The target is a nucleotidyltransferase substrate binding protein (TIGR01987 family) from Ectothiorhodospiraceae: MNDTSPELRRLAQLLDLVQKEDAHLLAVRGRLIPKGTIIDMPWLEATIADDIGADRLEAFSSRFSRMQDTVTDKLIPQLLVAAGEIPMAAIDNLNRAERLNFISSSDTWLEMRRLRNRLVHEYIDDLSEMLPALKKAYAFTDELHNTFKSIADYARSRLGIRV

The starting design is an 89-residue minibinder: MSLIDAIDELLFSEDSSEDELHDLIDLYFALEYLEYLEKYVEETGTDDENYKEDIEEKKSDIKYYAKRLSKSFSDNPELSSKLRKYYNQ

Backbone model:
């Protein structure tokens, strides 16, 4: 009889959380920025002027920041713990995740870590600053999704965790 | 029983709301990660700025989630008392 270790149970619990965060983030991104949308200043101005668009923008920003935090500061460190390693500073953990091919660039992931606070707290006073940040978050949402799926696949196939 | 152990029991309970579970997960992993970071600094004596920044961020996260959870679990005096240790002025 095989009992799941505490570390593997906690990793599985995180994976269940991130699965929900991933689904919610992708859904709001799809509603805010439908496929084929040109993310430019006229679009951003129109979006903010509409109550529904403004609410979707806030929800996207919040869900992006939430999933970015959960993956970077919880899932990746716990994956390392479940693999028998000891988590270190965020940059070191991200460098290890890059060497293991779970992420493509630790530098990009650190940049996105800095971006999350600007999207949520500083709801930019200047739309010219907000537009490039939103473009980056839009694109990085795919990176979050792909990394989550990669870690979930690894956990299922190598660690025996149900996802 | 330690705060981490108490949170771990609640995480395997089905009695918490979805919002409470999110805050419990956030607090649990912030506490655990802070322990790893502080242990590394203590054992190595490092003054690496990355460790200092990450430690301060986790302490801030712990304070934030402990305060939220103390309100959510105000009817549990033992847990609220443990949580208050982490967010009081």
């Amino acid at each position: 009889m095989n009992d799941t270790s505490p570390e593997l149970r906690r990793l599985a619990q995180l994976l269940d959380l991130v699965q929900k965060e991933d689904a919610h983030l992708l859904a709001v991104r799809g509603r805010l920025i439908p496929k084929g949308t040109i993310i430019d200043m006229p679009w951003l101005e129109a979006t903010i002027a509409d109550d529904i668009g403004a609410d979707r923008l806030e929800a996207f920003s919040s869900r992006f920041s939430r999933m970015q935090d959960t993956v970077t500061d919880k899932l990746i460190p716990q994956l390392l713990v479940a693999a028998g390693e000891i988590p270190m500073a965020a940059i070191d953990n991200l460098n290890r995740a890059e060497r293991l091919n779970f992420i493509s660039s630790s530098d990009t992931w650190l940049e996105m870590r800095r971006l999350r606070n600007r999207l949520v707290h500083e709801y930019i006073d200047d739309l010219s600053e907000m537009l490039p940040a939103l473009k980056k978050a839009y694109a990085f949402t795919d990176e979050l999704h792909n990394t989550f799926k990669s870690i979930a696949d690894y956990a299922r196939s190598r660690l025996g965790i149900r996802v | 029983m330690s705060l981490i152990d108490a949170i771990d029991e609640l995480l395997f309970s089905e009695d918490s709301s979805e919002d409470e579970l999110h805050d419990l997960i956030d607090l649990y992993f912030a506490l655990e990660y802070l322990e790893y970071l502080e242990k590394y600094v203590e054992e190595t004596g490092t003054d690496d700025e990355n460790y200092k920044e990450d430690i301060e961020e986790k302490k801030s996260d712990i304070k934030y989630y402990a305060k939220r959870l103390s309100k959510s679990f105000s009817d549990n005096p033992e847990l609220s008392s443990k949580l208050r240790k982490y967010y009081n002025q």

The site combines a helical surface of the target, rich in basic residues such as R9, R10, R66, K74, R113 and R116, with a nonpolar loop from I86 to A89. The binder lays helix 2 across it, with further contacts from helices 1 and 3. All structures here are computed, and each verdict on binding is a prediction from the modelled interface, not a measurement. Every mutant is made from and compared with the parent sequence, meaning the best design so far.

Under F29M and Y33M together, the predicted affinity moves downward. The binder's F29 lies against target R10, L14, K74 and Q78, whereas M29 reaches only K74. M33 touches target P77 and P87 but gives up the tyrosine's hydrogen bonds to N93 and the backbone of M88 and A90. Either loss could matter, and this mutant cannot separate them.

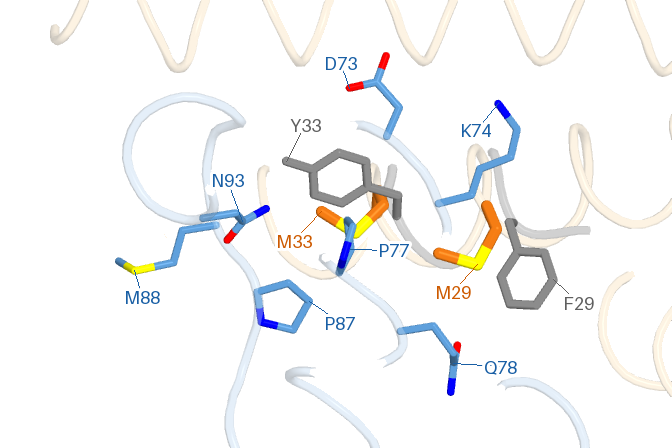
F29M and Y33M near target K74, Q78, P87 and N93, with old side chains in gray, new ones in orange and target residues in blue. Each close-up shows one of several predicted models, with close polar atoms joined by dashes; the text goes by what most predictions agree on, which may be fewer bonds.

E57D is predicted to leave the binder holding the target about as tightly. In helix 3, E57 forms salt bridges with target R113 and R116. The shorter aspartate keeps only the one to R113 and is still near the like charge of target D73. The bridge to R116 therefore seems dispensable. The parent sequence keeps E57.

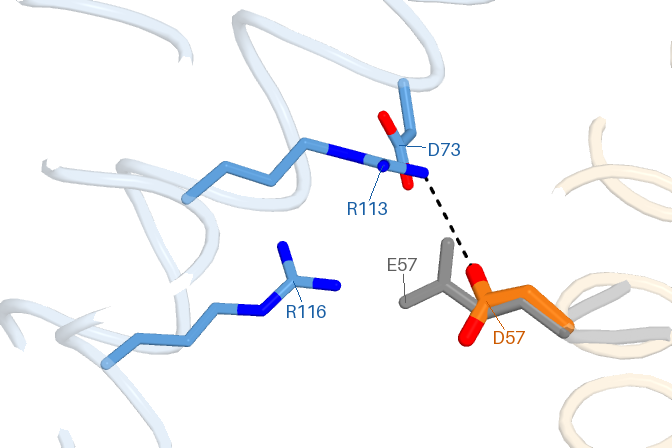
E57D beside target D73, R113 and R116.

For D26Y, the computed call on binding is unfavorable. The binder's D26 pairs with the positive charges of target R66 and K74. Tyrosine touches both, reaches target L17 and E21, and hydrogen bonds to E21 and R66, but it carries no charge. The wider contact apparently does not repay the lost salt bridges, and D26 stays.

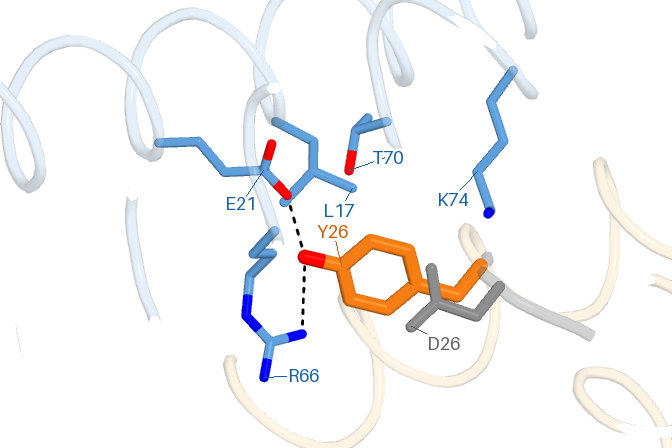
D26Y among target L17, E21, R66 and K74.

With Y33M installed alone, the design is expected to be a roughly equivalent binder. Methionine keeps the contact with target P87 and loses the tyrosine's hydrogen bonds, while binder Y51 trades its hydrogen bond to the backbone of target A89 for one to D92. This tolerance suggests that the earlier double mutant suffers from F29M, alone or in combination. The parent sequence is unchanged.

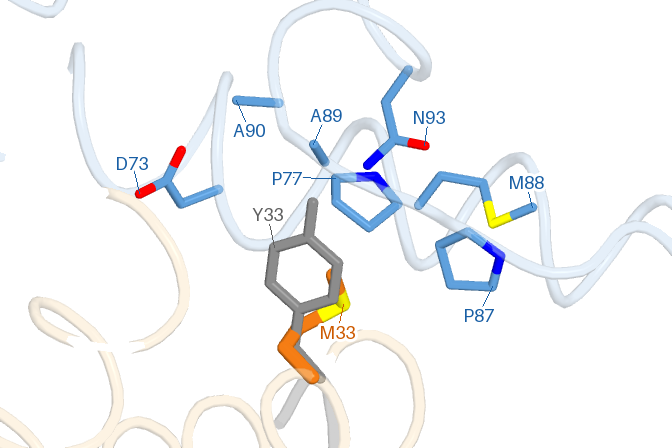
Y33M near target P77, P87, M88, A90 and N93.

For E32Y with Y51L, the predicted verdict is strongly detrimental. In the parent sequence, E32 only grazes target R10 and Q78, while Y51 rests on target M88 and A89 and hydrogen bonds to the A89 backbone. The mutant cannot be placed reliably on the target. A lost hold on the loop and added bulk at position 32 are both plausible causes, and neither mutation is kept.

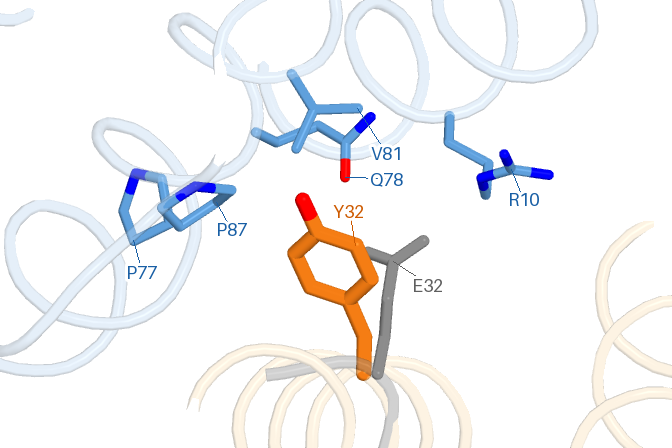
E32Y, overlaid on the parent's pose, near target R10, Q78 and V81.

Modelled in complex with the target, the L11Q mutant is seemingly a far weaker binder. The binder's L11, in helix 1, has a backbone hydrogen bond with target Q13, which glutamine could in principle also make. That contact does not explain the result, and the mutant gives no dependable pose to inspect. L11 stays.

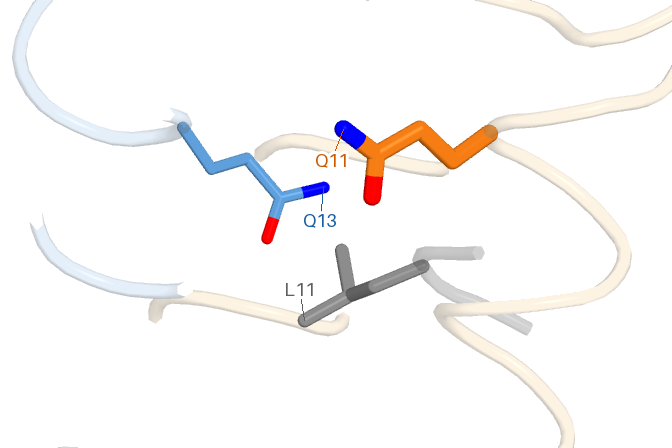
L11Q, overlaid on the parent's pose, beside target Q13.

Under F12W, the predicted affinity hardly moves. Either ring at binder position 12 leans on target R9, so the larger indole finds no new partner. Elsewhere, binder Y33 picks up a contact with target P77. More aromatic surface seems to offer little here, and the mutation is not adopted.

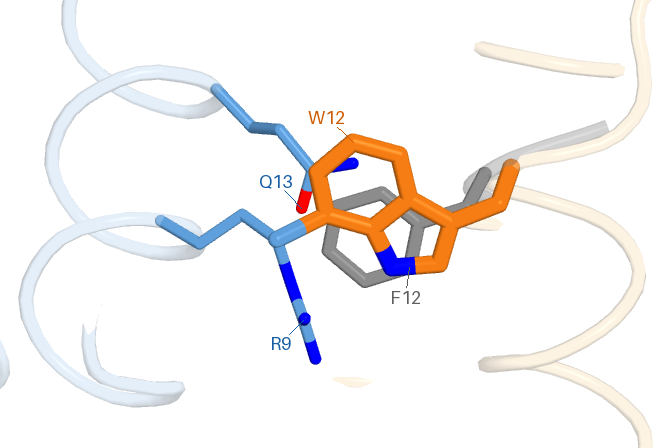
F12W beside target R9 and Q13.

Y36F is predicted to leave the binder holding the target far less tightly. Y36, in helix 2, sits on the nonpolar patch formed by target V81, I86 and P87. Phenylalanine removes only the hydroxyl, yet the mutant has no well-defined placement. The hydroxyl shows no hydrogen bond to the target, so the contacts leave this large drop unexplained. Y36 is retained.

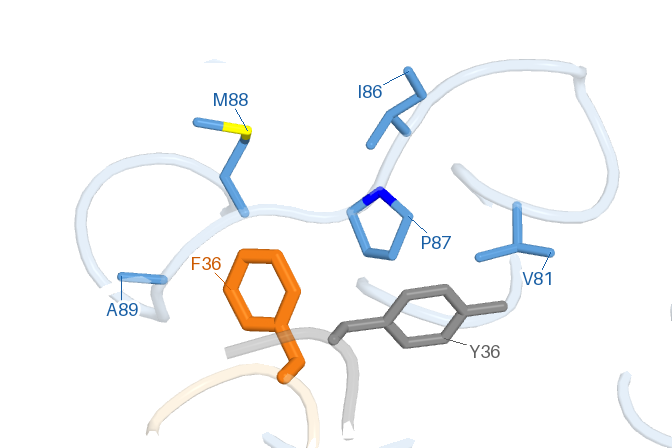
Y36F near target V81, I86 and P87.

For F29W, the computed call is strongly unfavorable. The binder's F29 fits among target R10, L14, K74 and Q78, and with tryptophan there the model no longer settles on a bound arrangement. The fused rings may be too wide for this space, although there are no trustworthy new contacts to confirm it. The mutation is dropped.

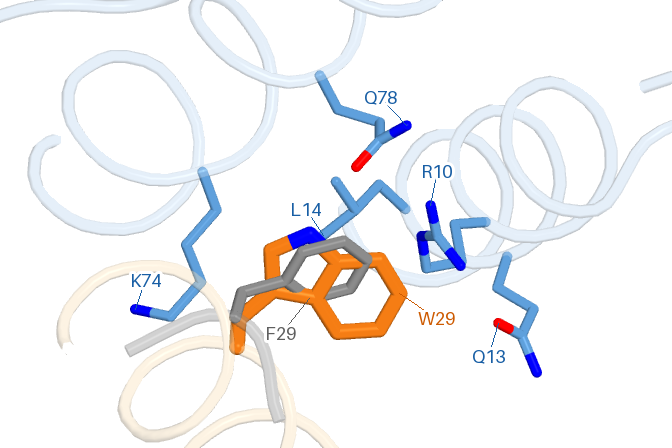
F29W among target R10, L14, K74 and Q78.

With Y36M installed, the design is expected to be an inferior binder. Methionine keeps target P87 but loses V81 and I86, and binder Y33 also slips off P87. Poorer coverage of the patch may contribute, though it does not explain why phenylalanine fares worse than methionine. The parent sequence again keeps Y36.

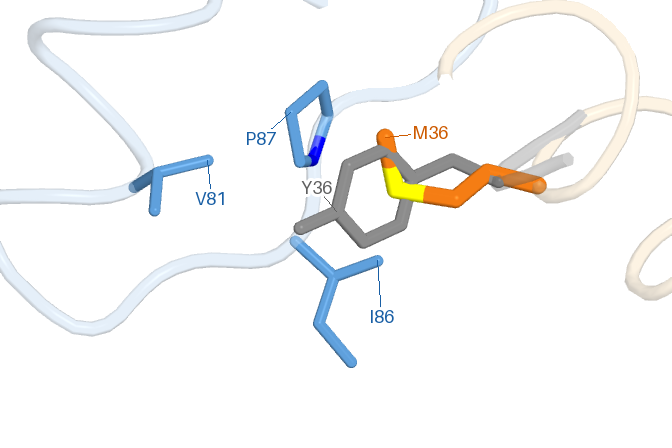
Y36M near target V81, I86 and P87.

For D8Y, the predicted verdict is strongly detrimental. D8, in helix 1, only brushes target R10, and the mutant's position on the target is uncertain. So slight a contact hardly accounts for the drop, although an acid may suit this basic neighbourhood better than a bulky neutral ring. D8 stays.

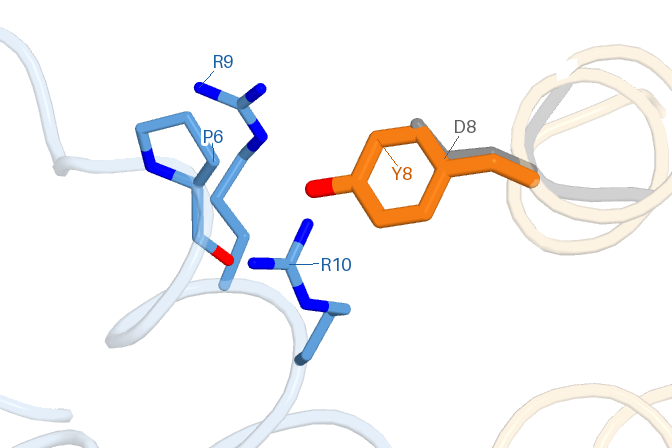
D8Y, overlaid on the parent's pose, near target P6, R9 and R10.

In the modelled complex, the Y33E mutant is seemingly a much weaker binder. The binder's Y33 lies against target P87 and M88 and hydrogen bonds to N93 and nearby backbone, while the glutamate mutant finds no reliable pose. Since methionine is tolerated without those bonds, the likelier problem is a negative charge beside the nonpolar loop. The mutation is discarded.

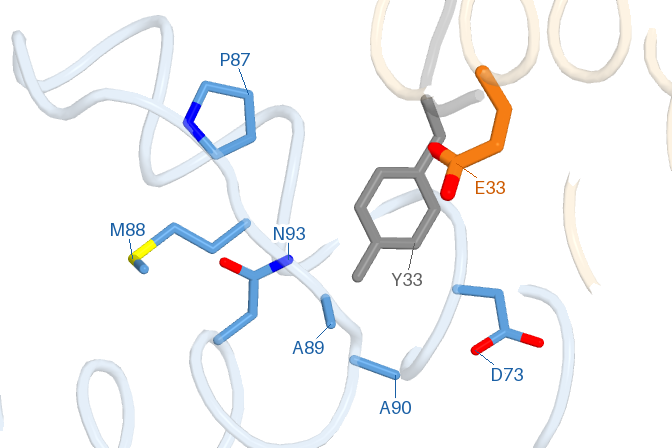
Y33E near target D73, P87, M88 and N93.

Under F12D and F29Y together, the predicted affinity moves upward. Where F12 simply leans on target R9, D12 forms salt bridges with R9 and R10. Y29 keeps the ring's contacts with target L14, K74 and Q78 and adds a hydrogen bond to the R10 backbone. Binder L11 gains a contact with R10 as binder Y28 loses its hydrogen bond to it. Both mutations make chemical sense, but neither can be credited alone. This mutant becomes the parent sequence.

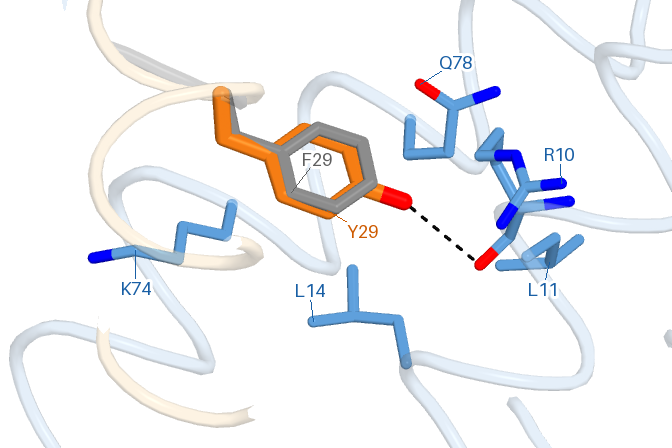
F29Y among target R10, L14, K74 and Q78.

D54Y is predicted to leave the binder attached far less tightly. In helix 3, D54 hydrogen bonds to the backbone of target A90 and forms a salt bridge with target R113. The mutant yields no credible bound structure. A large neutral ring probably cannot fill both roles of the small carboxylate, and D54 is kept.

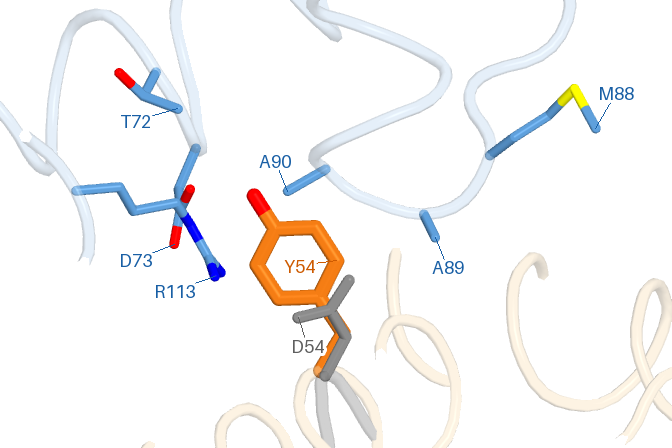
D54Y, overlaid on the parent's pose, near target A89, A90 and R113.

For E32R, the computed call is favorable. The binder's E32 scarcely reaches target Q78, whereas arginine hydrogen bonds to it and forms a salt bridge with target E7. Elsewhere, binder I25 gains a contact with target K74, and binder E18 loses a salt bridge to target K20. The longer, positive side chain appears to exploit an acidic spot on a mostly basic surface. E32R joins the parent sequence.

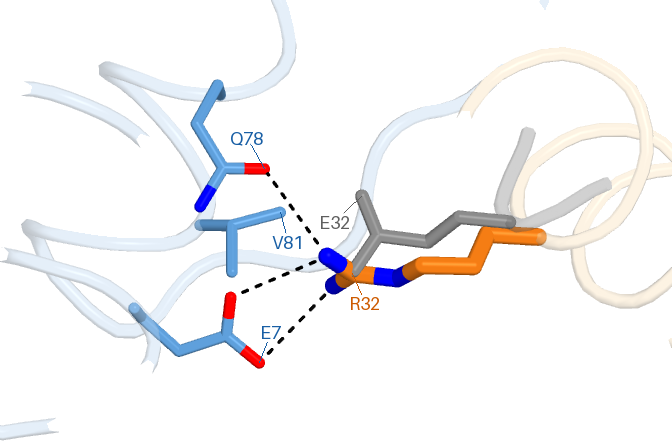
E32R beside target E7, Q78 and V81.

With D5E installed, the design is expected to be an essentially equivalent binder. Neither acid at this helix 1 position makes a lasting contact with the target, and the charge is unchanged, which is consistent with the flat result. The parent sequence keeps D5.

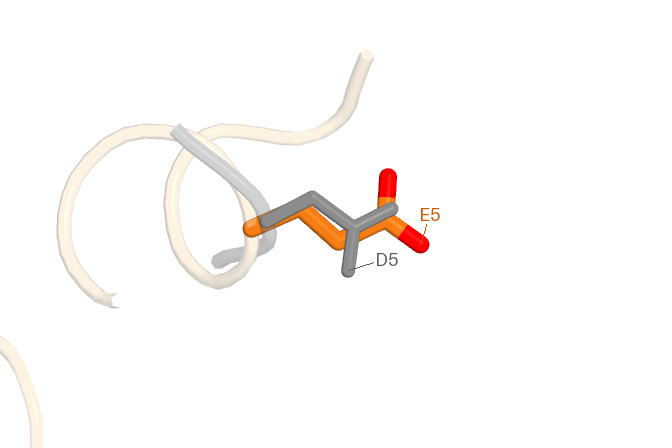
D5E on the binder, with no target residue close enough to draw.

For Y33M, now made alongside D12, Y29 and R32, the predicted verdict is beneficial. In this parent sequence, Y33 only skims target D73, P77 and P87, without the hydrogen bonds it has in the starting design. Methionine settles against P77 and P87. Binder Y29 also gains a hydrogen bond to target Q78, and binder L11 and L37 gain contacts with target Q13 and A89, respectively. The once neutral mutation may help now because the tyrosine has little left to lose, and a flexible nonpolar chain suits the prolines. Y33M is carried forward.

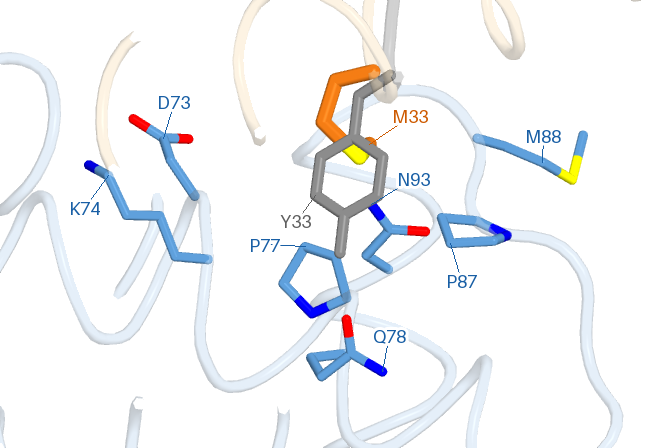
Y33M near target D73, P77, Q78 and P87.

Modelled with the target, the mutant carrying E18Y and I25P is seemingly a weaker binder. The binder's E18, which again pairs with target K20 in this parent sequence, becomes a tyrosine with no stable partner. I25 lies against target Q13, L17 and K74, while proline only grazes K74 and may distort helix 2. Binder L11 also loses its packing against target Q13, Y29 its hydrogen bond to target Q78, and D54 its bridge to target R113. The effects of the two mutations cannot be separated, and neither is kept.

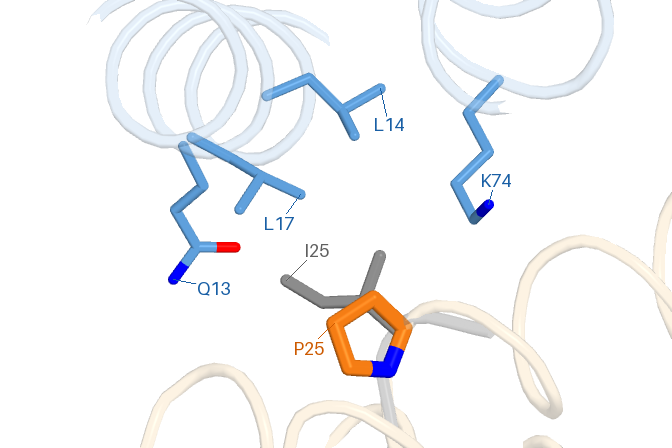
I25P among target Q13, L14, L17 and K74.

The best design overall carries F12D, F29Y, E32R and Y33M, has a confidently modelled interface, and is predicted to bind far better than the start: MSLIDAIDELLDSEDSSEDELHDLIDLYYALRMLEYLEKYVEETGTDDENYKEDIEEKKSDIKYYAKRLSKSFSDNPELSSKLRKYYNQ

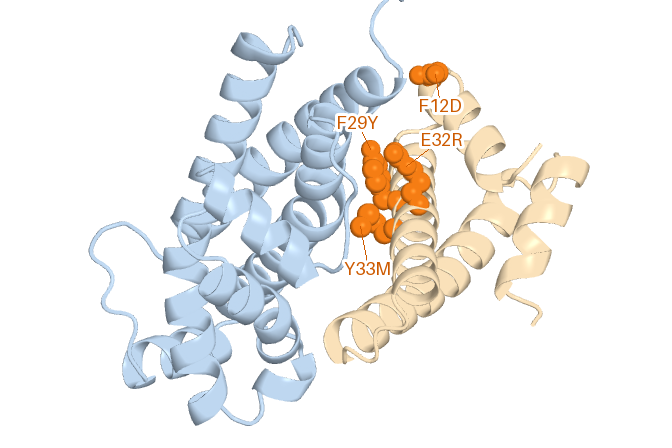
The whole final complex, with the target in pale blue, the binder in pale orange and side chains that differ from the start as orange spheres.

Against this target, the predictions favor charges matched to their local partners. Binder acids face the basic residues: D8 and D12 at the target's R9 and R10 patch, D26 at target R66 and K74, and D54 at target R113. Binder position 32 favors arginine, which reaches target E7 and Q78, while positions 5 and 57 accept either acid.

Along helix 2, the predictions favor a single aromatic ring at position 29, against target L14, K74 and Q78, and tyrosine specifically at 36, on target I86 and P87. Position 33 suits an uncharged side chain, with methionine preferred once D12, Y29 and R32 are present, so a neutral mutation can merit another try after its neighbours change. The best design also retains L11 by target Q13, I25 on target L17 and Y51 on the target's loop.

The predictions disfavor replacing the binder's acids at 8, 26 or 54 with tyrosine, even where that adds contacts. They also argue against glutamine at 11, tryptophan at 29, glutamate at 33, and phenylalanine or methionine at 36. Proline at 25, methionine at 29 and leucine at 51 are suspect too, though each appears only in a double mutant.